The target was the antibiotic biosynthesis monooxygenase from Alteromonadales: MITRKWTAPIPTSKRDEYIDYIMQTGFADYKSTKGNIGAFLTLEEKDNKLYFTTLTFWDSYESIKNFAGENYHLAKYYPKDDDFLIDKPKYVEHQEVVYGNSEAIRMDT

The starting antibody Fv (chains H: and L:, each numbered sequentially) was: VH: QVQLVQSGAELKKPGASVKLSCKASGYTFTDYLMSWVKQATGQGLEWIGEIDPEEGYTYYNEKFKGRATLTADKSTSTAYMELRSLRSEDSAVYFCARAGLSGGLDIWGTGTTVTVSS VL: DIQMTQSPSSLSASVGDRVTITCKASDHINDFLAWYQQKPGQAPRLLISGADKLQTGVPSRFSGSGTGKDYTLTISSLQPEDFATYYCQQSRNFPATFGGGTKVEIK

Co-folded model of the target and the binder:
């Protein structure tokens, strides 16, 4: 199991609008991609910005490629991301999960 | 002004090699990927490969793997494509193109014409 | 390799016509699709990326749509400067294949 982690800042005033947008784009695509195990959207306010993180879980690198394309180390951006993001990282982080002990957590129920 | 300036036309014999250059200006060269595209006369577009200038990673169309070599020089903001063992079917216009972060090739060079004739 | 089947290969149209061009991918490409315009003697120009994102400076009469394997470029009211060849390209898998092109000619 592999995590894919992306973090980027947005203006604090655009919090709810961005959440709606990323639910329609990135999170919809996670849910529809075979081999995605789960996804979390987290936020942290610092330096007068909101830092959003997508933390996603995948059964293989092949499944990540189904989402992100062959060059999967690159971040994937959607058409209106430029309306929100203060900065766009070029790369995302991938890490192997060597241990987990948790029931699924759902915030949409 | 974002530009990709490509090297001049090349006339080559079969079996020779060619090294084409693509100089980027008006943007941070290492922030974007660089693709190379072939267009033979009266034909469509064919993707050759791609390089990440920051890390040096390359990806090739298998049709060109073993004959094409992509390199990048960060200090001069210049991408290169070398094509070895030239054949008459390699006669084409060769474009470099910058890959946008949202996908797609958003900035193109004007192309370099390579002619291979005996 | 993902093959891109573009249709029609050519069409004739009049100024003011609505034009549609389609691309079908041999496998799902998850909106990793771009549309280009090319005029004779020129490099291609990116019109649309991400299946439906209109590029800066591209007229609003151009639009992209589709999902999965099936994608469409639409020109809502053809102008004289729109007579060109159009290509789609997928970038989901390497090689990042192009469609065969659609030549749009004056009727």
């Amino acid at each position: 199991m592999i995590t894919r982690k992306w973090t980027a800042p947005i203006p604090t005033s655009k919090r709810d609008e961005y959440i709606d947008y990323i639910m329609q784009t990135g999170f919809a695509d996670y849910k529809s991609t075979k081999g995605n195990i789960g996804a979390f959207l987290t936020l942290e306010e610092k330096d007068n910005k909101l830092y959003f993180t997508t933390l996603t879980f995948w059964d293989s690198y092949e499944s990540i490629k189904n989402f992100a394309g062959e060059n999967y180390h690159l971040a994937k951006y959607y058409p209106k991301d430029d309306d929100f993001l203060i900065d766009k990282p070029k790369y995302v982080e991938h890490q192997e999960v060597v241990y987990g002990n948790s029931e699924a957590i759902r915030m949409d129920t | 002004q974002v530009q990709l300036v490509q090297s001049g036309a090349e006339l080559k014999k079969p079996g020779a090699s060619v090294k084409l250059s693509c100089k980027a200006s008006g943007y941070t060269f290492t922030d974007y990927l660089m693709s190379w595209v072939k267009q033979a006369t009266g034909q469509g577009l064919e993707w050759i490969g791609e390089i990440d200038p920051e890390e040096g990673y390359t990806y090739y169309n298998e049709k060109f793997k073993g004959r094409a070599t992509l390199t990048a020089d960060k200090s001069t903001s210049t991408a290169y494509m070398e094509l070895r063992s030239l054949r008459s079917e390699d006669s084409a216009v060769y474009f470099c193109a910058r890959a946008g972060l949202s996908g797609g090739l958003d900035i193109w060079g004007t192309g370099t014409t390579v002619t291979v004739s005996s | 390799d993902i093959q891109m089947t573009q249709s029609p290969s050519s069409l004739s149209a009049s100024v003011g016509d609505r034009v549609t061009i389609t691309c079908k991918a041999s496998d799902h490409i998850n909106d990793f699709l771009a549309w280009y315009q090319q005029k004779p003697g020129q490099a291609p120009r990116l019109l649309i990326s991400g299946a439906d994102k209109l590029q800066t400076g591209v007229p609003s009469r151009f639009s992209g749509s589709g999902t999965g394997k099936d994608y469409t470029l639409t020109i809502s009211s053809l102008q004289p400067e729109d007579f060109a060849t159009y290509y789609c390209q997928q970038s989901r898998n390497f090689p990042a294949t192009f469609g065969g092109g659609t030549k749009v000619e004056i009727k």

All structures were computed, and effects on binding were predicted from them rather than measured.

Round 1 put glutamate in place of L:Phe94, after which the predicted affinity was higher. The phenylalanine in CDR-L3 had rested against target Glu70 and Asn71, whereas the glutamate only grazed that loop. The binder shifted, bringing H:Tyr59 against target Glu70 and L:Phe32 against target Tyr77 and Tyr78, while L:Lys53 left target Pro79. The gain probably came from this repositioning, and the variant became the parent sequence.

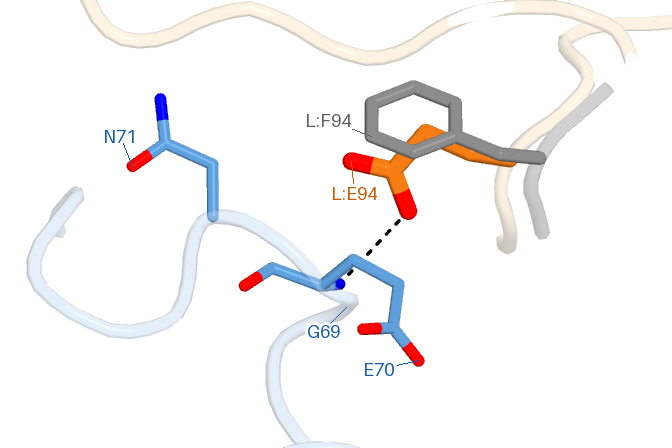
Glutamate (orange) in place of L:Phe94 (gray) beside target Gly69, Glu70 and Asn71 (blue), with the old binder laid onto the new pose. Each close-up shows one of several predicted models, with close polar atoms joined by dashes; the discussion ignores those that don't recur across predictions.

In round 2, carrying arginine in place of L:Asn30, asparagine in place of L:Phe32 and isoleucine in place of L:Glu94, the binder formed a far weaker predicted interaction than the parent sequence. L:Asn30 had hydrogen-bonded to target Asp29, and L:Phe32 had lain against target Lys76, Tyr77 and Tyr78. The variant could not be placed reliably, so disruption of these CDR-L1 contacts was only a plausible cause.

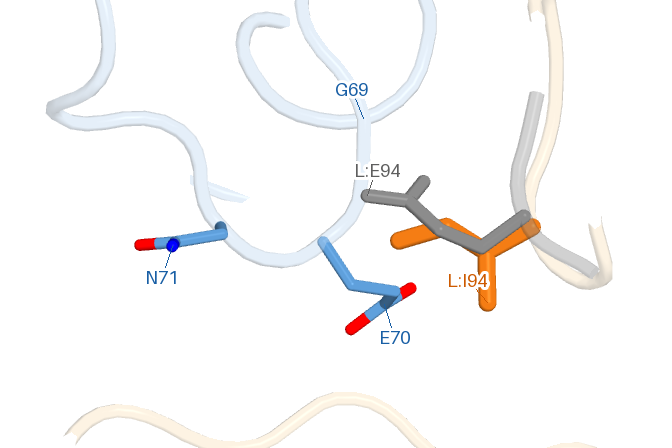
Isoleucine in place of L:Glu94, laid onto the earlier pose beside target Gly69, Glu70 and Asn71.

The round 3 variant, with tyrosine in place of H:Asp31, serine in place of H:Tyr57 and isoleucine in place of L:Asp31, was predicted to bind about as tightly as the parent sequence. H:Tyr31 gained a hydrogen bond to the backbone of target Lys88, and H:Ser57 traded packing against target Asn71 and His73 for a hydrogen bond to Asn71. L:Ile31 remained peripheral, and L:Phe32 lost contact with target Tyr77. Gains and losses may have cancelled, and the mutations were not kept.

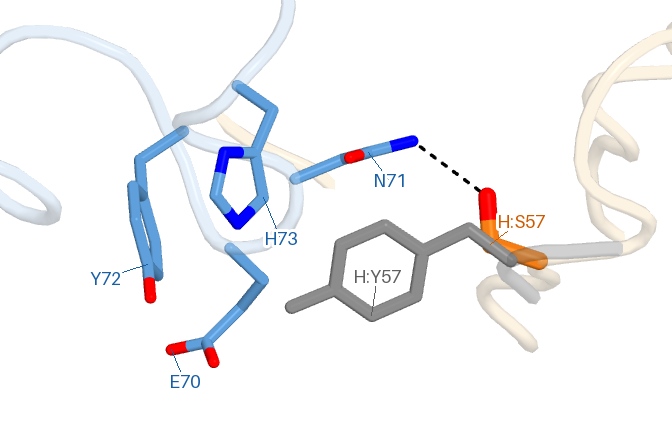
Serine in place of H:Tyr57, with target Glu70, Asn71, Tyr72 and His73.

Engineered into the parent sequence in round 4, leucine in place of H:Tyr59 and isoleucine in place of L:Lys53 tightened predicted binding. The leucine retained the tyrosine's contact with target Glu70. In CDR-L2, a salt bridge to target Asp82 gave way to packing against target Pro79 and Lys80. A proline ring and the aliphatic part of a lysine can suit a nonpolar partner, although neither mutation was tested alone. Both were carried forward.

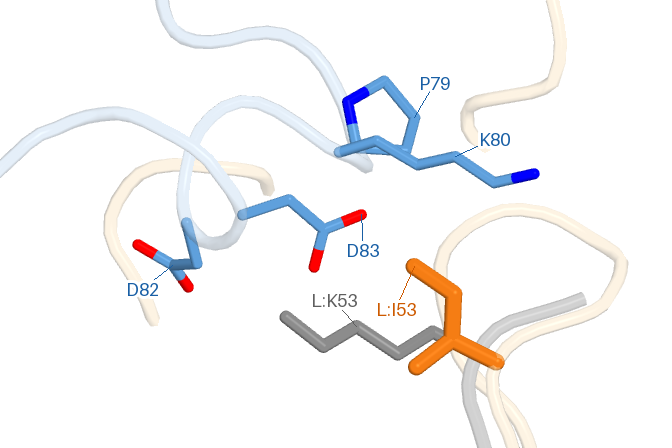
Isoleucine in place of L:Lys53, with target Pro79, Lys80, Asp82 and Asp83.

In round 5, the binder bearing aspartate in place of H:Glu54, histidine in place of H:Leu101 and asparagine in place of L:Glu94 greatly underperformed the parent sequence in the predictions. H:Asp54 formed a hydrogen bond to target Tyr91, and L:Asn94 settled against target Glu70. However, H:His101 hardly reached target Tyr77 and Lys88, against which the leucine had packed, and light-chain contacts with target Lys76 and Lys80 disappeared. The lost packing probably outweighed the additions.

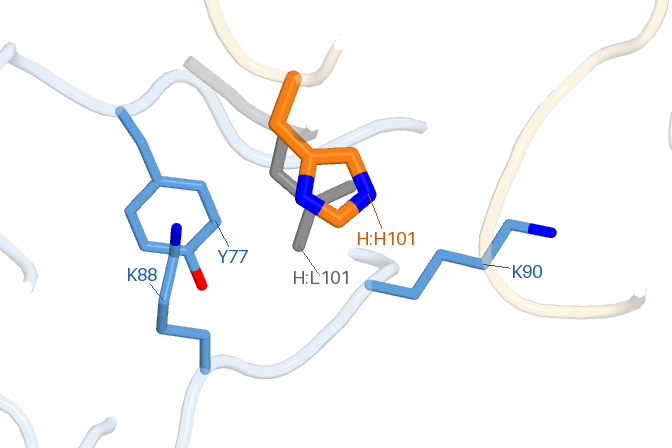
Histidine in place of H:Leu101, with target Tyr77, Lys88 and Lys90.

With asparagine in place of L:Phe32 in round 6, modelled binding was far weaker than for the parent sequence. The ring had covered target Lys76, Tyr78 and Pro79, whereas the small amide merely brushed Pro79. H:Leu101 also lost target Tyr77, and new hydrogen bonds from H:Ser102 to target Asp82 and Lys88 did not compensate. This single mutation suggested that the target loop needed a broad nonpolar partner, and it may have accounted for much of the round 2 result.

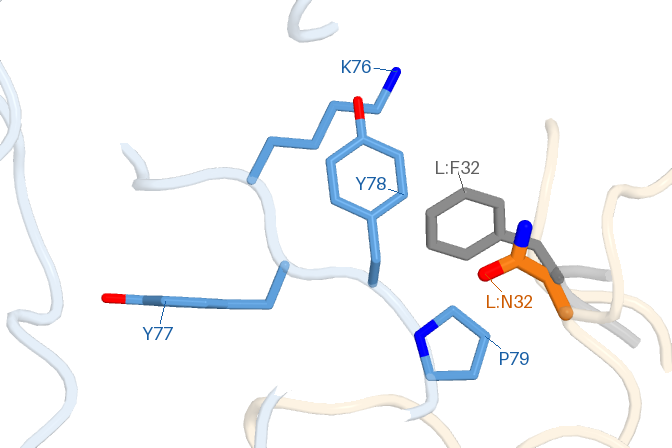
Asparagine in place of L:Phe32, with target Lys76, Tyr77, Tyr78 and Pro79.

After round 7 put phenylalanine in place of H:Tyr57 and arginine in place of H:Leu101, the predicted affinity was about the same. H:Phe57 kept the contact with target Asn71 and added Glu70, suggesting that the hydroxyl was dispensable. H:Arg101 exchanged packing against target Tyr77 and Lys88 for a hydrogen bond from its backbone to Lys88, and L:Ile53 lost target Lys80. Neither mutation was retained.

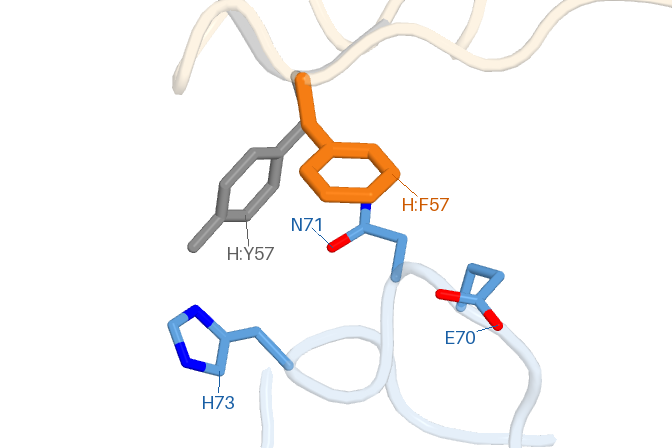
Phenylalanine in place of H:Tyr57, with target Glu70, Asn71 and His73.

Carrying lysine in place of H:Glu55 in round 8, the binder formed a predicted interaction that roughly matched that of the parent sequence. The glutamate's hydrogen bond to target His73 disappeared, as did light-chain contacts with target Lys76 and Pro79, but the lysine still lay against target Tyr91. The sign of the charge therefore seemed to matter little here. The parent sequence was unchanged.

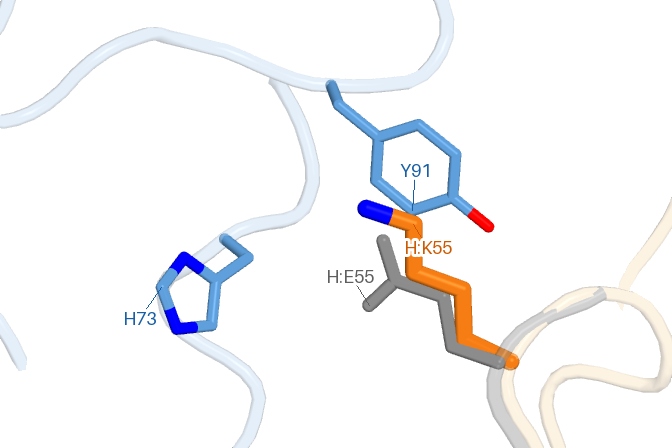
Lysine in place of H:Glu55, with target His73 and Tyr91.

Taken alone in round 9, isoleucine in place of H:Glu55 gave a variant expected to bind less tightly than the parent sequence. It too kept the packing against target Tyr91 and lost the hydrogen bond to target His73, so these contacts did not explain why it fared worse than lysine. The position may have preferred a long, flexible side chain with a polar end to a branched nonpolar one.

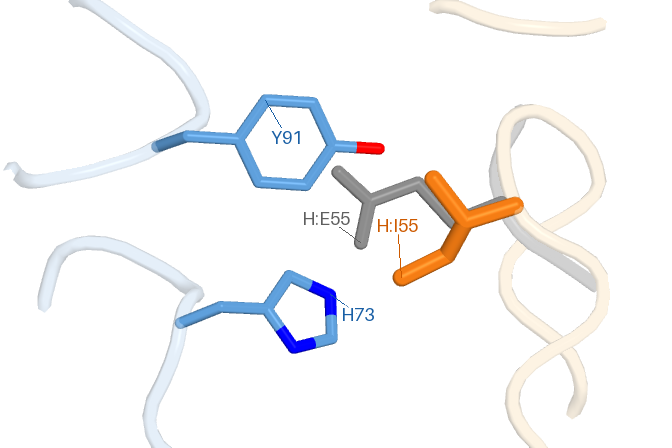
Isoleucine in place of H:Glu55, with target His73 and Tyr91.

Introduced together in round 10, glutamine in place of H:Ser102 and proline in place of L:Phe32 greatly loosened predicted binding. The serine had touched target Tyr77, and the phenylalanine target Lys76, Tyr78 and Pro79. No dependable arrangement of the new complex emerged. Removal of the aromatic ring was a likely contributor given round 6, and proline might also have distorted CDR-L1, but the glutamine's share was unknown.

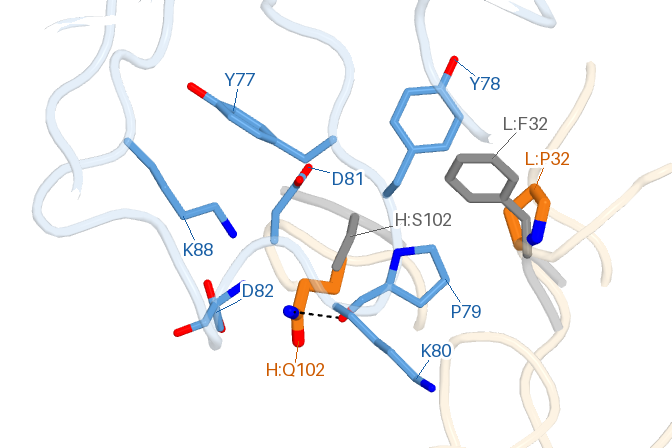
Glutamine in place of H:Ser102 and proline in place of L:Phe32, with target Tyr77 through Asp82 and Lys88.

In round 11, the binder bearing aspartate in place of H:Leu33 and leucine in place of H:Ser102 fell far short of the parent sequence in predicted binding. The original residues had contacted target Leu74 and Tyr77, respectively, and the variant's position on the target was too uncertain to assign new contacts. A carboxylate facing a leucine, added bulk in CDR-H3, or both could have been responsible.

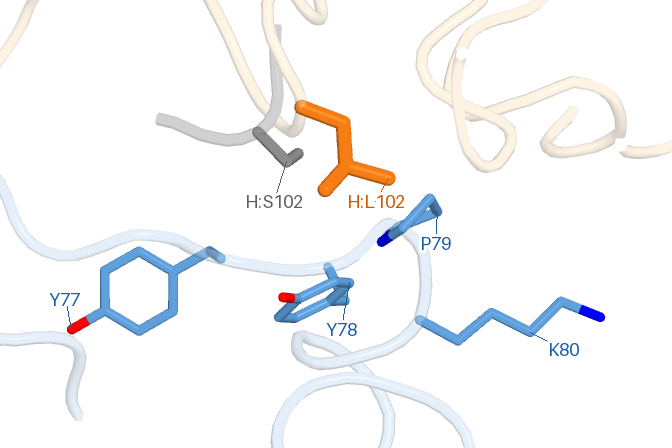
Leucine in place of H:Ser102, laid onto the earlier pose beside target Tyr77, Tyr78, Pro79 and Lys80.

With tyrosine in place of H:Glu54, glutamine in place of H:Glu55 and asparagine in place of H:Ser102 in round 12, computed binding was far weaker than for the parent sequence. Both CDR-H2 positions still met target Tyr91, although the hydrogen bond to target His73 was gone. H:Asn102 gave up the serine's contact with target Tyr77 and hydrogen-bonded to target Asp82 and Lys88. As in round 6, bonds to this pair accompanied a loss, although the contacts did not clearly account for its size.

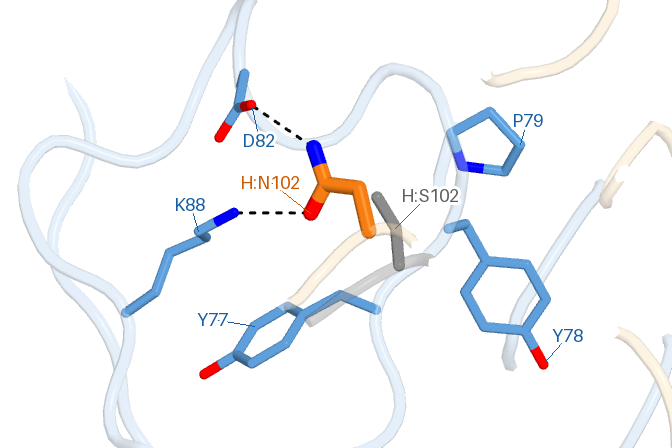
Asparagine in place of H:Ser102, with target Tyr77, Tyr78, Pro79, Asp82 and Lys88.

After round 13 put arginine in place of H:Leu33 and glutamate in place of L:Ile53, the predicted affinity was much lower. H:Arg33 retained little of the leucine's contact with target Leu74. L:Glu53 lost the packing against target Pro79 and Lys80 and brought a negative charge near target Asp83. Both mutations replaced nonpolar contacts with charges, which probably cost more than was gained elsewhere at target Glu70 and Asn71.

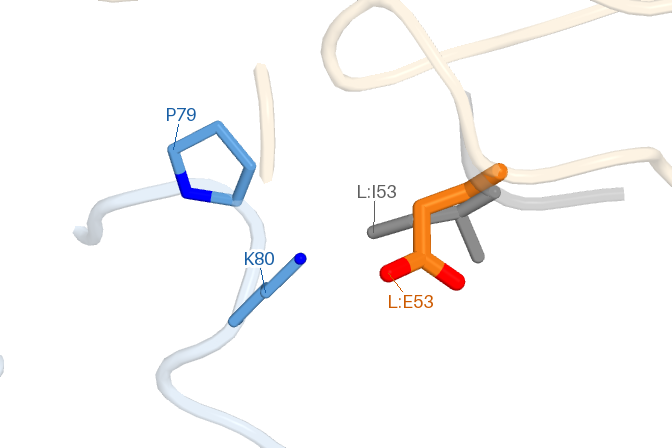
Glutamate in place of L:Ile53, with target Pro79 and Lys80.

Carrying tyrosine in place of H:Gly104 in round 14, the binder formed a stronger predicted interaction than the parent sequence. Neither residue touched the target consistently. Nearby, however, H:Leu101 gained packing against target Leu74 and Lys90, and H:Ser102 hydrogen-bonded to the backbone of target Tyr77, while L:Asn30 lost target Asp29 and L:Phe32 lost target Lys76. Replacing a flexible glycine may have helped indirectly by reshaping or steadying CDR-H3. The mutation joined the parent sequence.

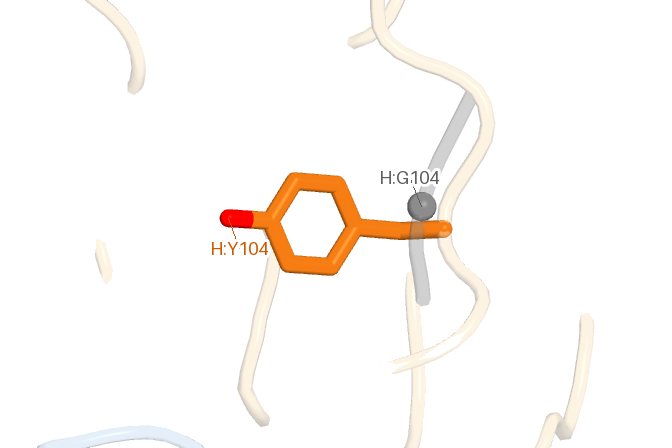
Tyrosine in place of H:Gly104, with no target residue close enough to be drawn.

The round 15 variant, with methionine in place of H:Leu101, glutamate in place of L:Asp31 and tyrosine in place of L:Arg92, was expected to bind more tightly than the parent sequence. The arginine had formed a salt bridge with target Asp29 but sat near the like charge of target Lys76. The neutral tyrosine hydrogen-bonded to target Asp29, and L:Asn30 regained its own bond to that residue. H:Met101 kept target Tyr77 but not Leu74 or Lys90, and L:Glu31 only skimmed target Pro79 and Lys80. Relief of repulsion was a plausible explanation, although no mutation was isolated. All three were carried forward.

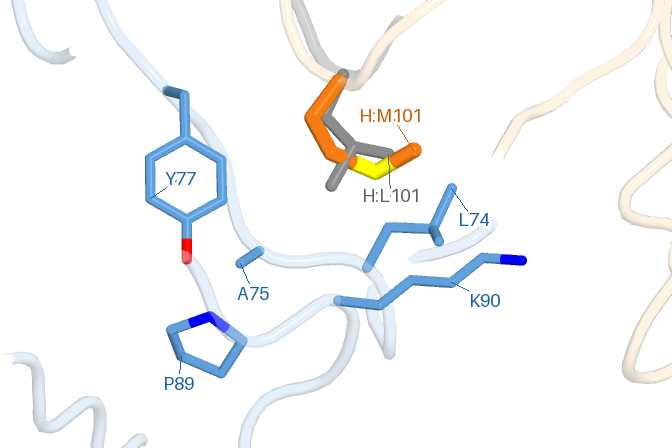
Methionine in place of H:Leu101, with target Leu74, Ala75, Tyr77, Pro89 and Lys90.

Engineered into the parent sequence in round 16, isoleucine in place of L:Phe32 loosened predicted binding. The phenylalanine had spanned target Tyr77, Tyr78 and Pro79, whereas the isoleucine reached only Pro79. New contacts of L:Ile53 with target Pro79 and L:Tyr92 with target Lys76 did not make up the difference. Hydrophobicity alone thus appeared insufficient without the reach of a flat ring, and the mutation was dropped.

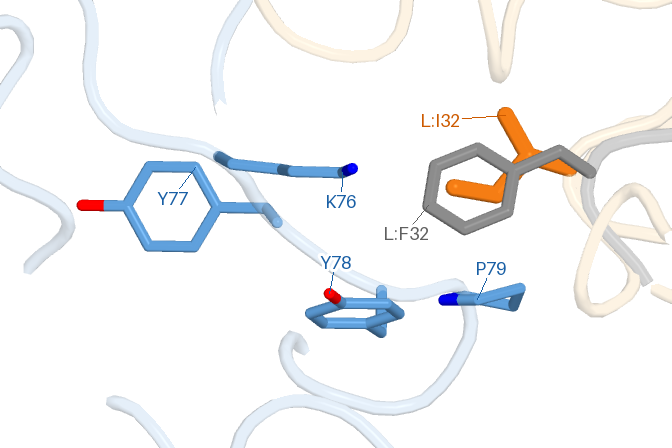
Isoleucine in place of L:Phe32, with target Lys76, Tyr77, Tyr78 and Pro79.

The best design was that of round 15, which combined its own mutations with those of rounds 1, 4 and 14. Its interface was modelled with confidence, and its predicted binding was far better than that of the starting Fv.

Its sequence was: VH: QVQLVQSGAELKKPGASVKLSCKASGYTFTDYLMSWVKQATGQGLEWIGEIDPEEGYTLYNEKFKGRATLTADKSTSTAYMELRSLRSEDSAVYFCARAGMSGYLDIWGTGTTVTVSS VL: DIQMTQSPSSLSASVGDRVTITCKASDHINEFLAWYQQKPGQAPRLLISGADILQTGVPSRFSGSGTGKDYTLTISSLQPEDFATYYCQQSYNEPATFGGGTKVEIK

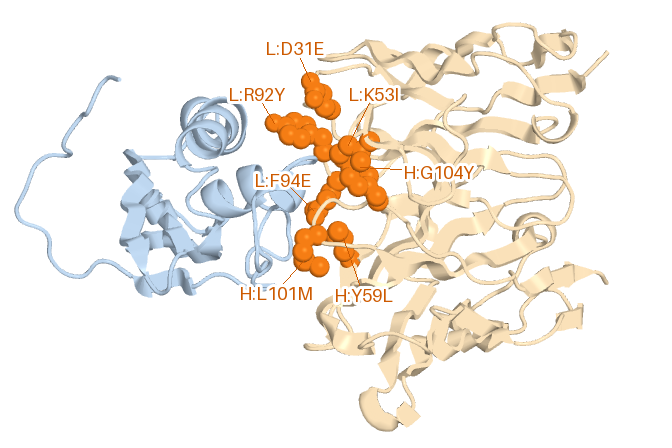
The final complex, with the target in pale blue, the binder in pale orange and side chains that differ from the start as orange spheres.

Overall, the predictions favored nonpolar packing along the target loop from Leu74 to Pro79. The clearest requirement was an aromatic ring at L:Phe32, against target Tyr77, Tyr78 and Pro79. It was accompanied by H:Leu33 on target Leu74, H:Met101 on target Tyr77 and the small H:Ser102 bonded to that tyrosine's backbone, with H:Tyr104 apparently supporting CDR-H3 indirectly.

Around this patch, the favored design offered target Asp29 neutral hydrogen-bond partners in L:Asn30 and L:Tyr92, and paired target Lys80 and Lys90 with L:Asp52 and H:Asp52, respectively, although those aspartates were never varied. H:Asp52, H:Glu54 and H:Glu55 met target Tyr91, while H:Tyr57, H:Leu59 and L:Glu94 covered target Gly69 through Asn71.

The predictions disfavored smaller, nonaromatic replacements for L:Phe32 and isoleucine in place of H:Glu55. On the less certain evidence of combined mutations, they also argued against a charge in place of H:Leu33, an acid in place of L:Ile53, larger residues in place of H:Ser102 and a positive charge beside target Lys76. New hydrogen bonds elsewhere generally did not repay a substantial loss of packing on the target's Leu74 to Pro79 loop.